Student: The target is a ribosomal protein S18 acetylase RimI-like enzyme from Actinomycetes: MIHELTSVAQVRAACGDDDLLMWAAQGLRPGARAWALGDAVVTAAPDLARRDRLAVSGSTANAVPLVRHALAELGPAYRPLAETRTLAEVSAKIDGMEVAGEFSWMSLHPEPSIPVPADALEVAWLPGEASPEVTELLTDFAPESYAVPGAVGVTRWAGLRVEGRLAAVAADAWSAPDVGLLAGVATAGPFRGRGLGERVCRWVSRELVNAYGRAALMVDDDNGAALGVYTRIGYTRRRIAAAGLTP

The starting minibinder is: MKPNVQQVVFSYGNNVSLKDLLFEELSKVELSAKELDEFIRKLMKDNGIEIERIKLVERGERLTVHLRVKKDGKTNHYVIWLEPEGSLVF

Backbone model:
């Protein structure tokens, strides 16, 4: 029997504290909802990384009816996220649903001994007055970034400066109360190849773990450089996909 | 297929009325990327707004526009996302 989960504790128990599911639950903030059926869990939130999104886990037998239920409750615009195999199986059984993309969800759980390099101490959360500098760096070197200053859920930017110039940035964006999300990673072209993006990402990752208990991110599977950086920082990788209903 | 405005975001600045104008006017039209650049330039000119920078980027069916403008000595930067209706972009 499908039932709605109405507390973060219930969601955590149902999904086994899965970081993707807990992230999409967004602490059950206004508009966020969650359901369970047998071993399947759906967590959903509106306006999450520029879309209305849900995440799903569980066997296909339970996940299919649960995703159907969630879409009936929330509307057809919600975009499911799940491990690639799960989403392929669910999409095959829901009329009009297509897999839209495959990528990786990476997560970092607390480790007692990740050292802070001396030069990583030059990374800092930027003041609001730096928003034009962040914006111009993104416009020049990562114009497709989902995270931009001023976007809903993009709460703070960290950066590293070289001789006063902003060289690399990353954001705390769309974090859940118990899963911090790293987004908006960009390094200015003249400063690439010097490990500066990795320094910013390592610093922000530690800040996210400290603030939220763990960190996560999404990255394209063909971005070998970024995958290498995150693996060196200590992230572990899950292959996930996104789907949606076609009109 | 022509993109529709999905979102207009302040990156910096505070001109809400211009943000709303961009969303409203871009929602009325079905334009290619080239036509979109020309449309935005005309829209800004017709409203007495100077474009300091405009950059349009295509990825698949999505268009992203970075638009920095100046009006009354104040600079605003908008990021505009456009996609075809029913697009499955992530």

Every structure and every effect on binding here comes from computation, not experiment.

The first round is R62K/F90P. Binder R62 hydrogen-bonds to target Y146, close to the target's like-charged R51. Binder F90 rests against target R53, L81, F103, Y146, M218 and A242, with backbone hydrogen bonds to R51 and Y146. Does the pair make a weaker binder?

Tutor: Not weaker; it is predicted to be stronger, and becomes the baseline. K62 has no lasting target contact, and P90 keeps only the backbone bond to target R51. Easing repulsion near R51 may help, but neither mutation can take the credit alone.

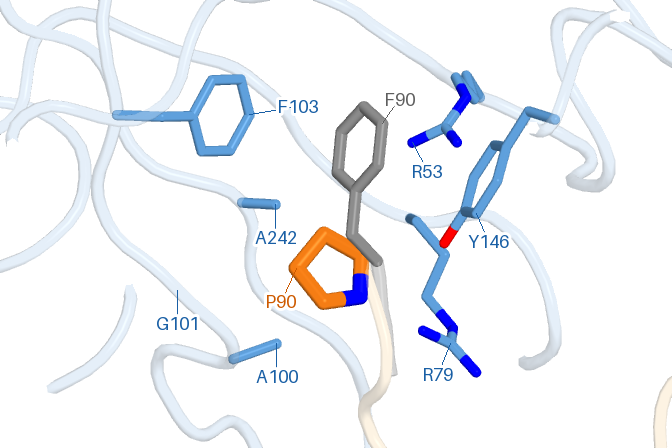
F90P near target R53, F103, Y146 and A242, with the old side chain gray, the new one orange and target residues blue. In every panel, a dashed line is a polar contact in that particular model; a bond that most other predictions lack is treated as absent in the text.

Student: Binder W81, on strand 4, lies against target R50 and Y146. Does W81D enhance binding?

Tutor: No, predicted binding is diminished, so W81 stays. D81 forms a salt bridge with target R50 but gives up the ring's packing, for which a charge pair apparently cannot compensate.

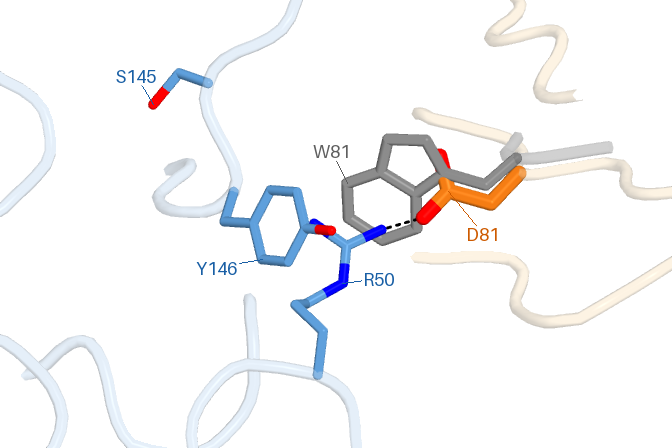
W81D beside target R50, S145 and Y146.

Student: Binder R59, on strand 2, leans on target E144 and forms a salt bridge with it. Is R59Y likely to hurt the interaction?

Tutor: Yes, it is expected to hurt, and R59 remains. Tyrosine only grazes target E144 and D220. The lost bridge could matter, but a stiff, bulky ring may simply suit this acidic spot poorly.

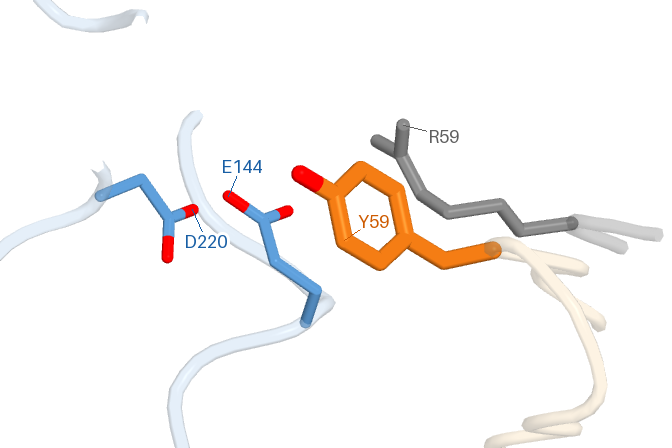
R59Y with target E144 and D220.

Student: Back to binder W81 and its packing against target R50 and Y146. Could W81F cost some grip?

Tutor: No, the modelled grip stays about as before, and the baseline stands. F81 loses target Y146 but still lies against R50, while binder V9 and S11 gain contacts. A smaller aromatic ring seems adequate.

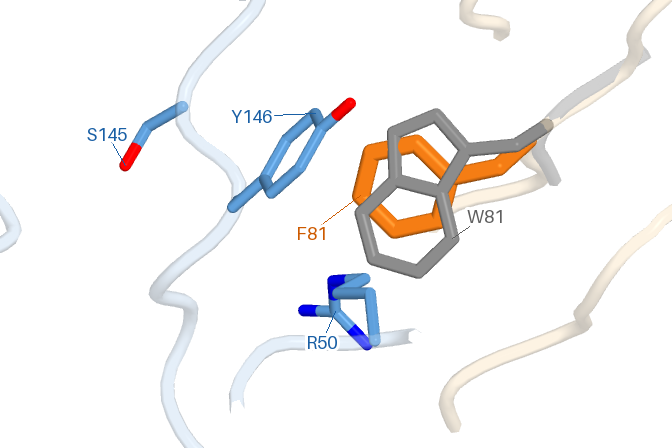
W81F beside target R50, S145 and Y146.

Student: Binder K55, on strand 2, hydrogen-bonds to the backbone of target T139 and D140 and rests on T139. Does binding go down after K55G?

Tutor: Yes, predicted binding goes down, so K55 is kept. Glycine has no side chain to reach that backbone, which probably explains the loss. It may also make the strand less stable.

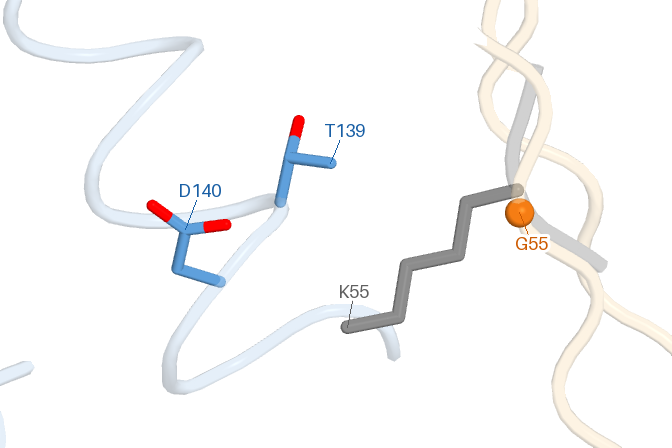
K55G with target T139 and D140.

Student: Does W81Q, again replacing the ring against target R50 and Y146, improve or spoil binding?

Tutor: It spoils predicted binding by a wide margin and is dropped. Q81 touches target R50 and hydrogen-bonds to it, but Y146 is lost, as is binder S11's bond to target T135. The variants together suggest a need for an aromatic face, though the contacts don't explain why glutamine fares so badly.

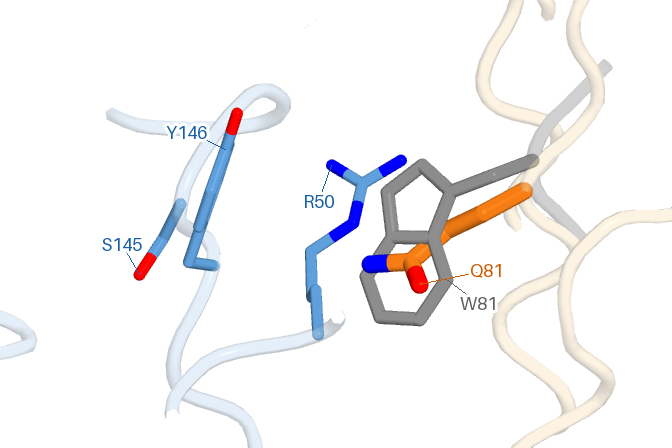
W81Q beside target R50, S145 and Y146.

Student: Binder V79, on strand 4, sits against target V148. Does V79L make a weaker binder?

Tutor: Yes, weaker in the prediction, so V79 stays. Leucine still meets target V148, but binder Y12, K55 and S87 lose contacts with target S131, T139 and R79, respectively. Its extra length may nudge the sheet out of position.

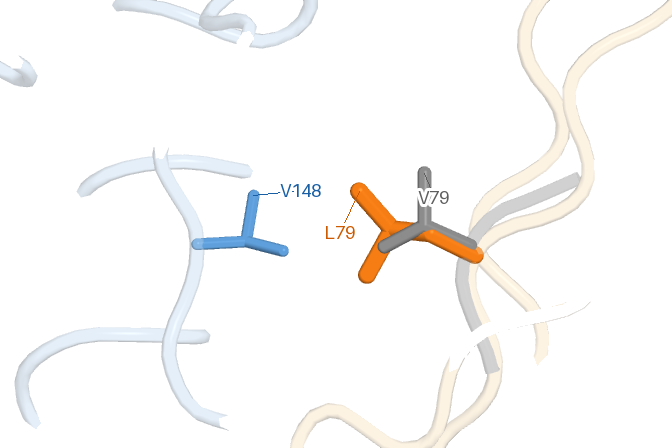
V79L with target V148.

Student: Binder Q7, on strand 1, only brushes target R50, and the binder's terminal P90 bonds through its backbone to target R51. Is binding enhanced by Q7W/P90M?

Tutor: No, computed binding is diminished, and neither is kept. W7 lies against target R50, while M90 reaches target A100, G101, F103 and A242 and adds a backbone bond to Y146. Binder Q6 loses its bond to target R50, which may offset those gains, but the blame cannot be divided between the mutations.

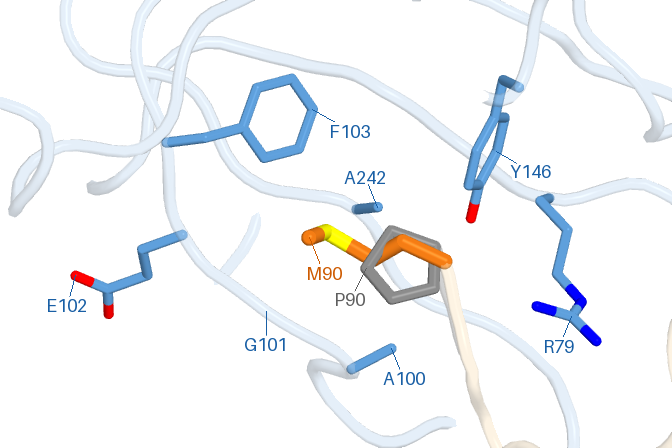
P90M near target A100, G101, F103, Y146 and A242.

Student: Binder F10, on strand 1, makes only glancing contact with target V148, G150 and A151. Is F10L likely to hurt?

Tutor: No, it is predicted to help, and joins the baseline. L10 merely skims target P149 and G150, but its neighbour V9 now settles against target G150 and A151, and binder Q6 bonds to target R50's backbone. The benefit may be indirect, through a better seated strand.

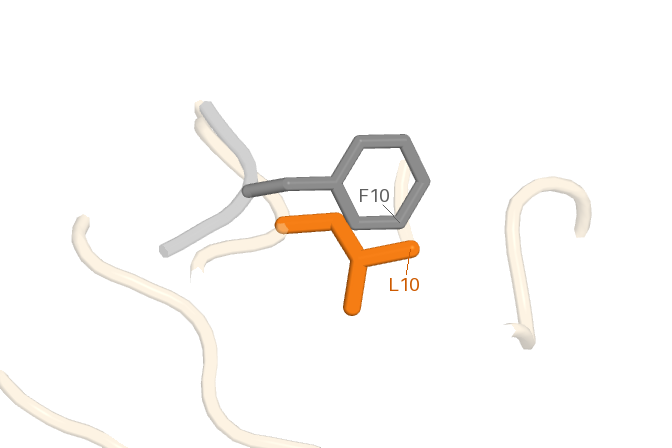
Close-up of F10L on the binder.

Student: Binder R68, on strand 3, packs against target E136 in a salt bridge, and G86, in the binder's tail, grazes target P247. Could R68Y/G86V cost some grip?

Tutor: Yes, the modelled grip loosens, and the pair is set aside. Y68 covers target T135, E136 and T139 and hydrogen-bonds to T139, while V86 meets target T246 and P247. Losing the salt bridge and binder S11's bonds to target T135 and P149 plausibly outweighs this, though either mutation could be responsible.

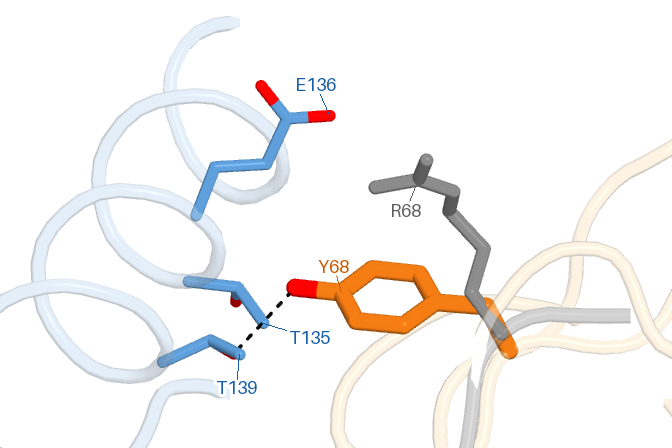
R68Y with target T135, E136 and T139.

Student: Binder Q6, on strand 1, hydrogen-bonds to target R50's side chain and backbone. Binder T64, on strand 3, scarcely reaches target P143 and E144. Does binding go down with Q6V/T64N?

Tutor: No, it is predicted to stay level, leaving the baseline unchanged. V6 lets go of the target, and N64 is as peripheral as threonine. Binder Q7 takes over the bond to target R50's backbone, perhaps compensating.

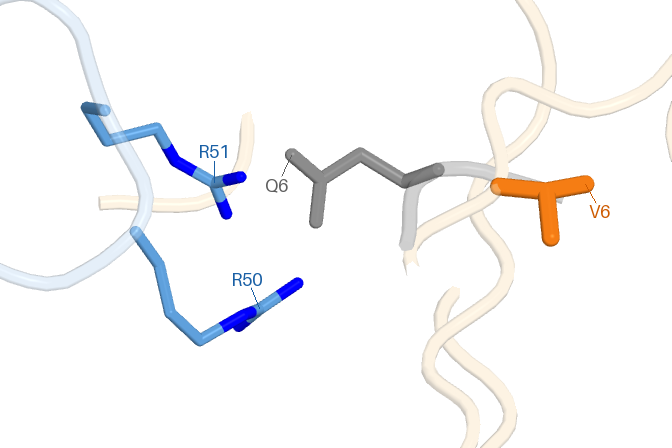
Q6V with target R50 and R51.

Student: Does R59S, removing the arginine paired with target E144, improve or spoil binding?

Tutor: Neither, by the prediction, so R59 stays. Serine hardly reaches target E144, suggesting the bridge is dispensable on this baseline. Tyrosine's earlier penalty may therefore owe more to shape than to lost charge.

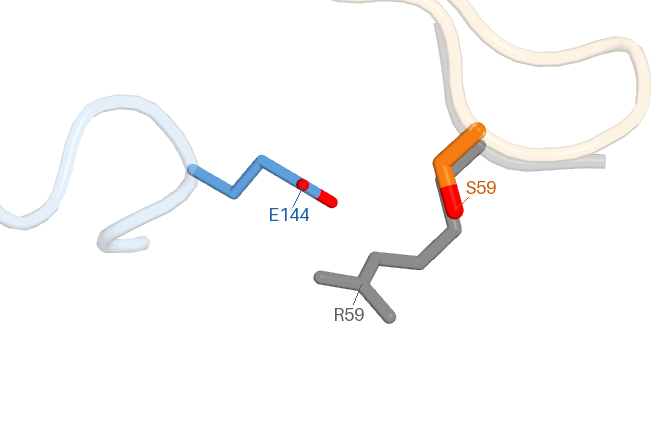
R59S with target E144.

Student: Binder K55 still bonds to the backbone of target T139 and D140. Does K55R make a weaker binder?

Tutor: Not weaker, just about equivalent in the model, and K55 remains. Arginine makes the same bonds. Set beside glycine, this suggests the position needs a long hydrogen-bond donor.

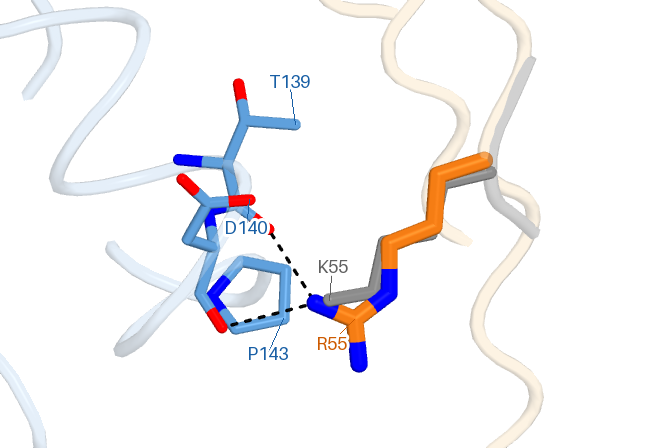
K55R with target T139, D140 and P143.

Student: Q6A/T64N again alters the glutamine bonded to target R50 and the threonine near target P143 and E144. Is binding enhanced?

Tutor: No, predicted binding is essentially unaltered, and the pair is not kept. A6 has no stable contact, N64 remains marginal, and binder Q7 again bonds to target R50's backbone. Q6 looks replaceable, at least alongside T64N.

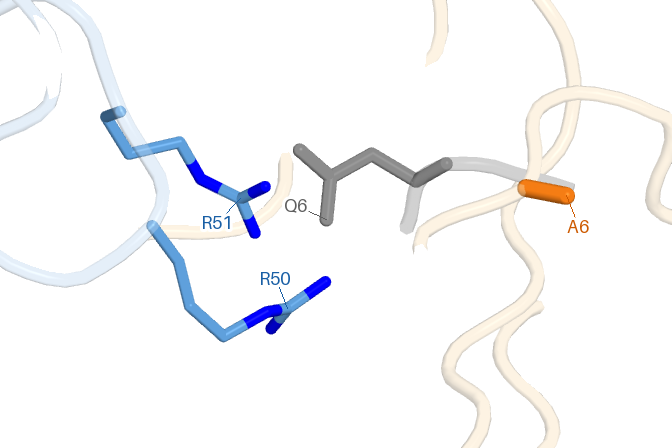
Q6A with target R50 and R51.

Student: S87, in the binder's tail, hydrogen-bonds through its backbone to target R79. Is S87W likely to hurt?

Tutor: No, the interaction is expected to stay much the same, and S87 is retained. W87 only brushes target R79. Binder V89's backbone still holds that arginine, which may be enough.

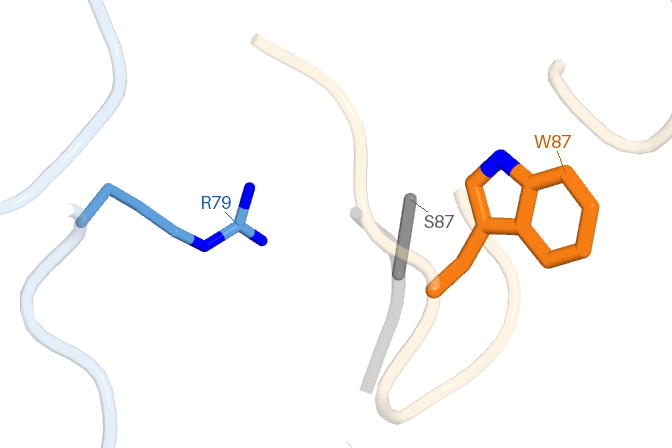
S87W with target R79.

Student: Binder R59 pairs with target E144, while binder P90 now rests on target F103, with backbone bonds to target R51 and R53. Could R59N/P90W cost some grip?

Tutor: No, the computed grip stays about as before, and the baseline holds. N59 touches and hydrogen-bonds to target E144. W90 keeps target F103 and R53, adds M218 and loses R51. Both mutations may be tolerated, or their effects may cancel.

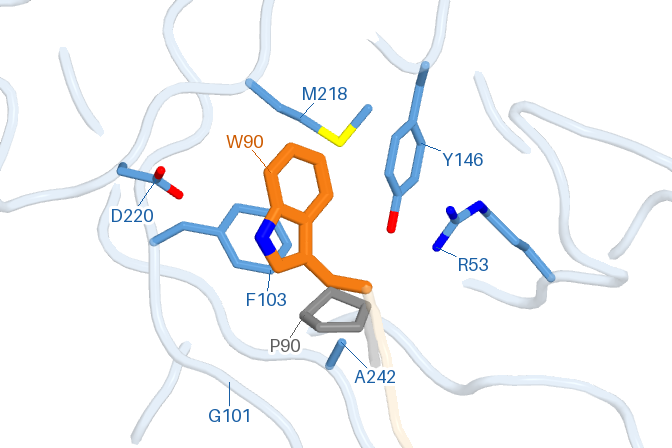
P90W near target R53, F103, Y146 and M218.

Student: P3, in the binder's opening loop, has no persistent target contact. Does binding go down after P3F?

Tutor: No, predicted binding goes up instead, and P3F is kept. F3 has no persistent contact either. Binder L88 gains a backbone bond to target R79 and binder P90 meets target A242, while some contacts with target E98, T139 and D140 disappear. An indirect shift is possible, but the contacts don't clearly explain the gain.

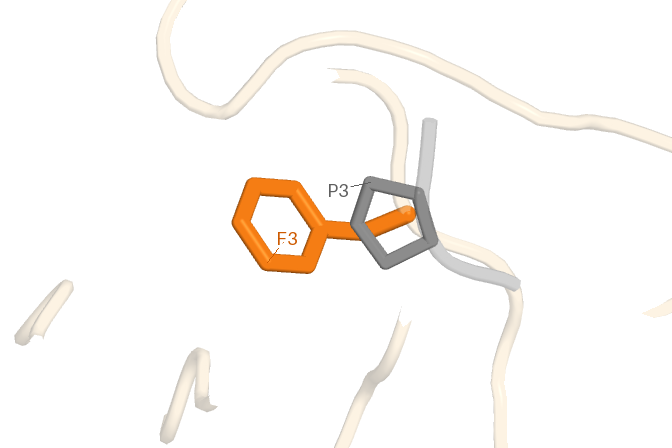
Close-up of P3F on the binder.

Student: Which design is best overall?

Tutor: The one carrying P3F/F10L/R62K/F90P. It is predicted to bind far better than the start, with a confidently modelled interface: MKFNVQQVVLSYGNNVSLKDLLFEELSKVELSAKELDEFIRKLMKDNGIEIERIKLVERGEKLTVHLRVKKDGKTNHYVIWLEPEGSLVP

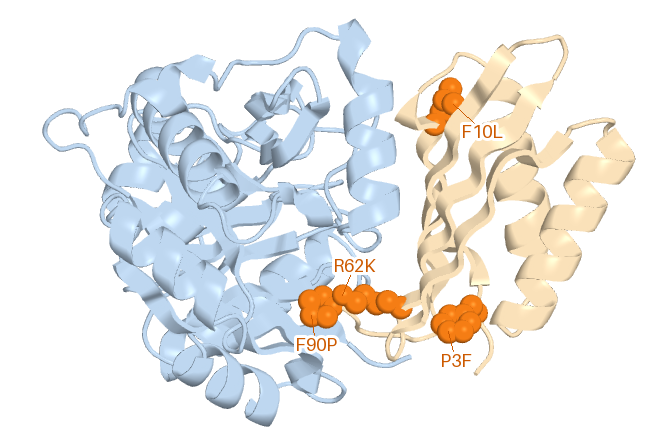
The whole final complex, with the target pale blue, the binder pale orange and side chains that differ from the start as orange spheres.

Student: What does this target want from a binder?

Tutor: The predictions favor basic and hydrogen-bonding side chains along the target helix bearing T135, E136, T139 and D140. Binder R53 and R68 supply salt bridges, S11, Y12, H66 and H77 add hydrogen bonds and packing, and lysine or arginine at 55 reaches the helix backbone.

Against the target's loops, they favor an aromatic ring at binder 81 beside target R50, and compact valine at 79 against target V148. Binder V9 and V57 add packing, and binder E83 pairs with target R50 and R51. The binder's tail holds target R51, R79 and Y146 through its backbone, so a large side chain at 90 seems unnecessary.

They also favor keeping binder F3, L10, and K62 together with P90, while positions 6, 64 and 87 appear tolerant, as does 59 for small polar residues. They argue against aspartate or glutamine at 81, glycine at 55, leucine at 79, tyrosine at 59, and the pairs Q7W/P90M and R68Y/G86V, where added packing comes with weaker predicted binding.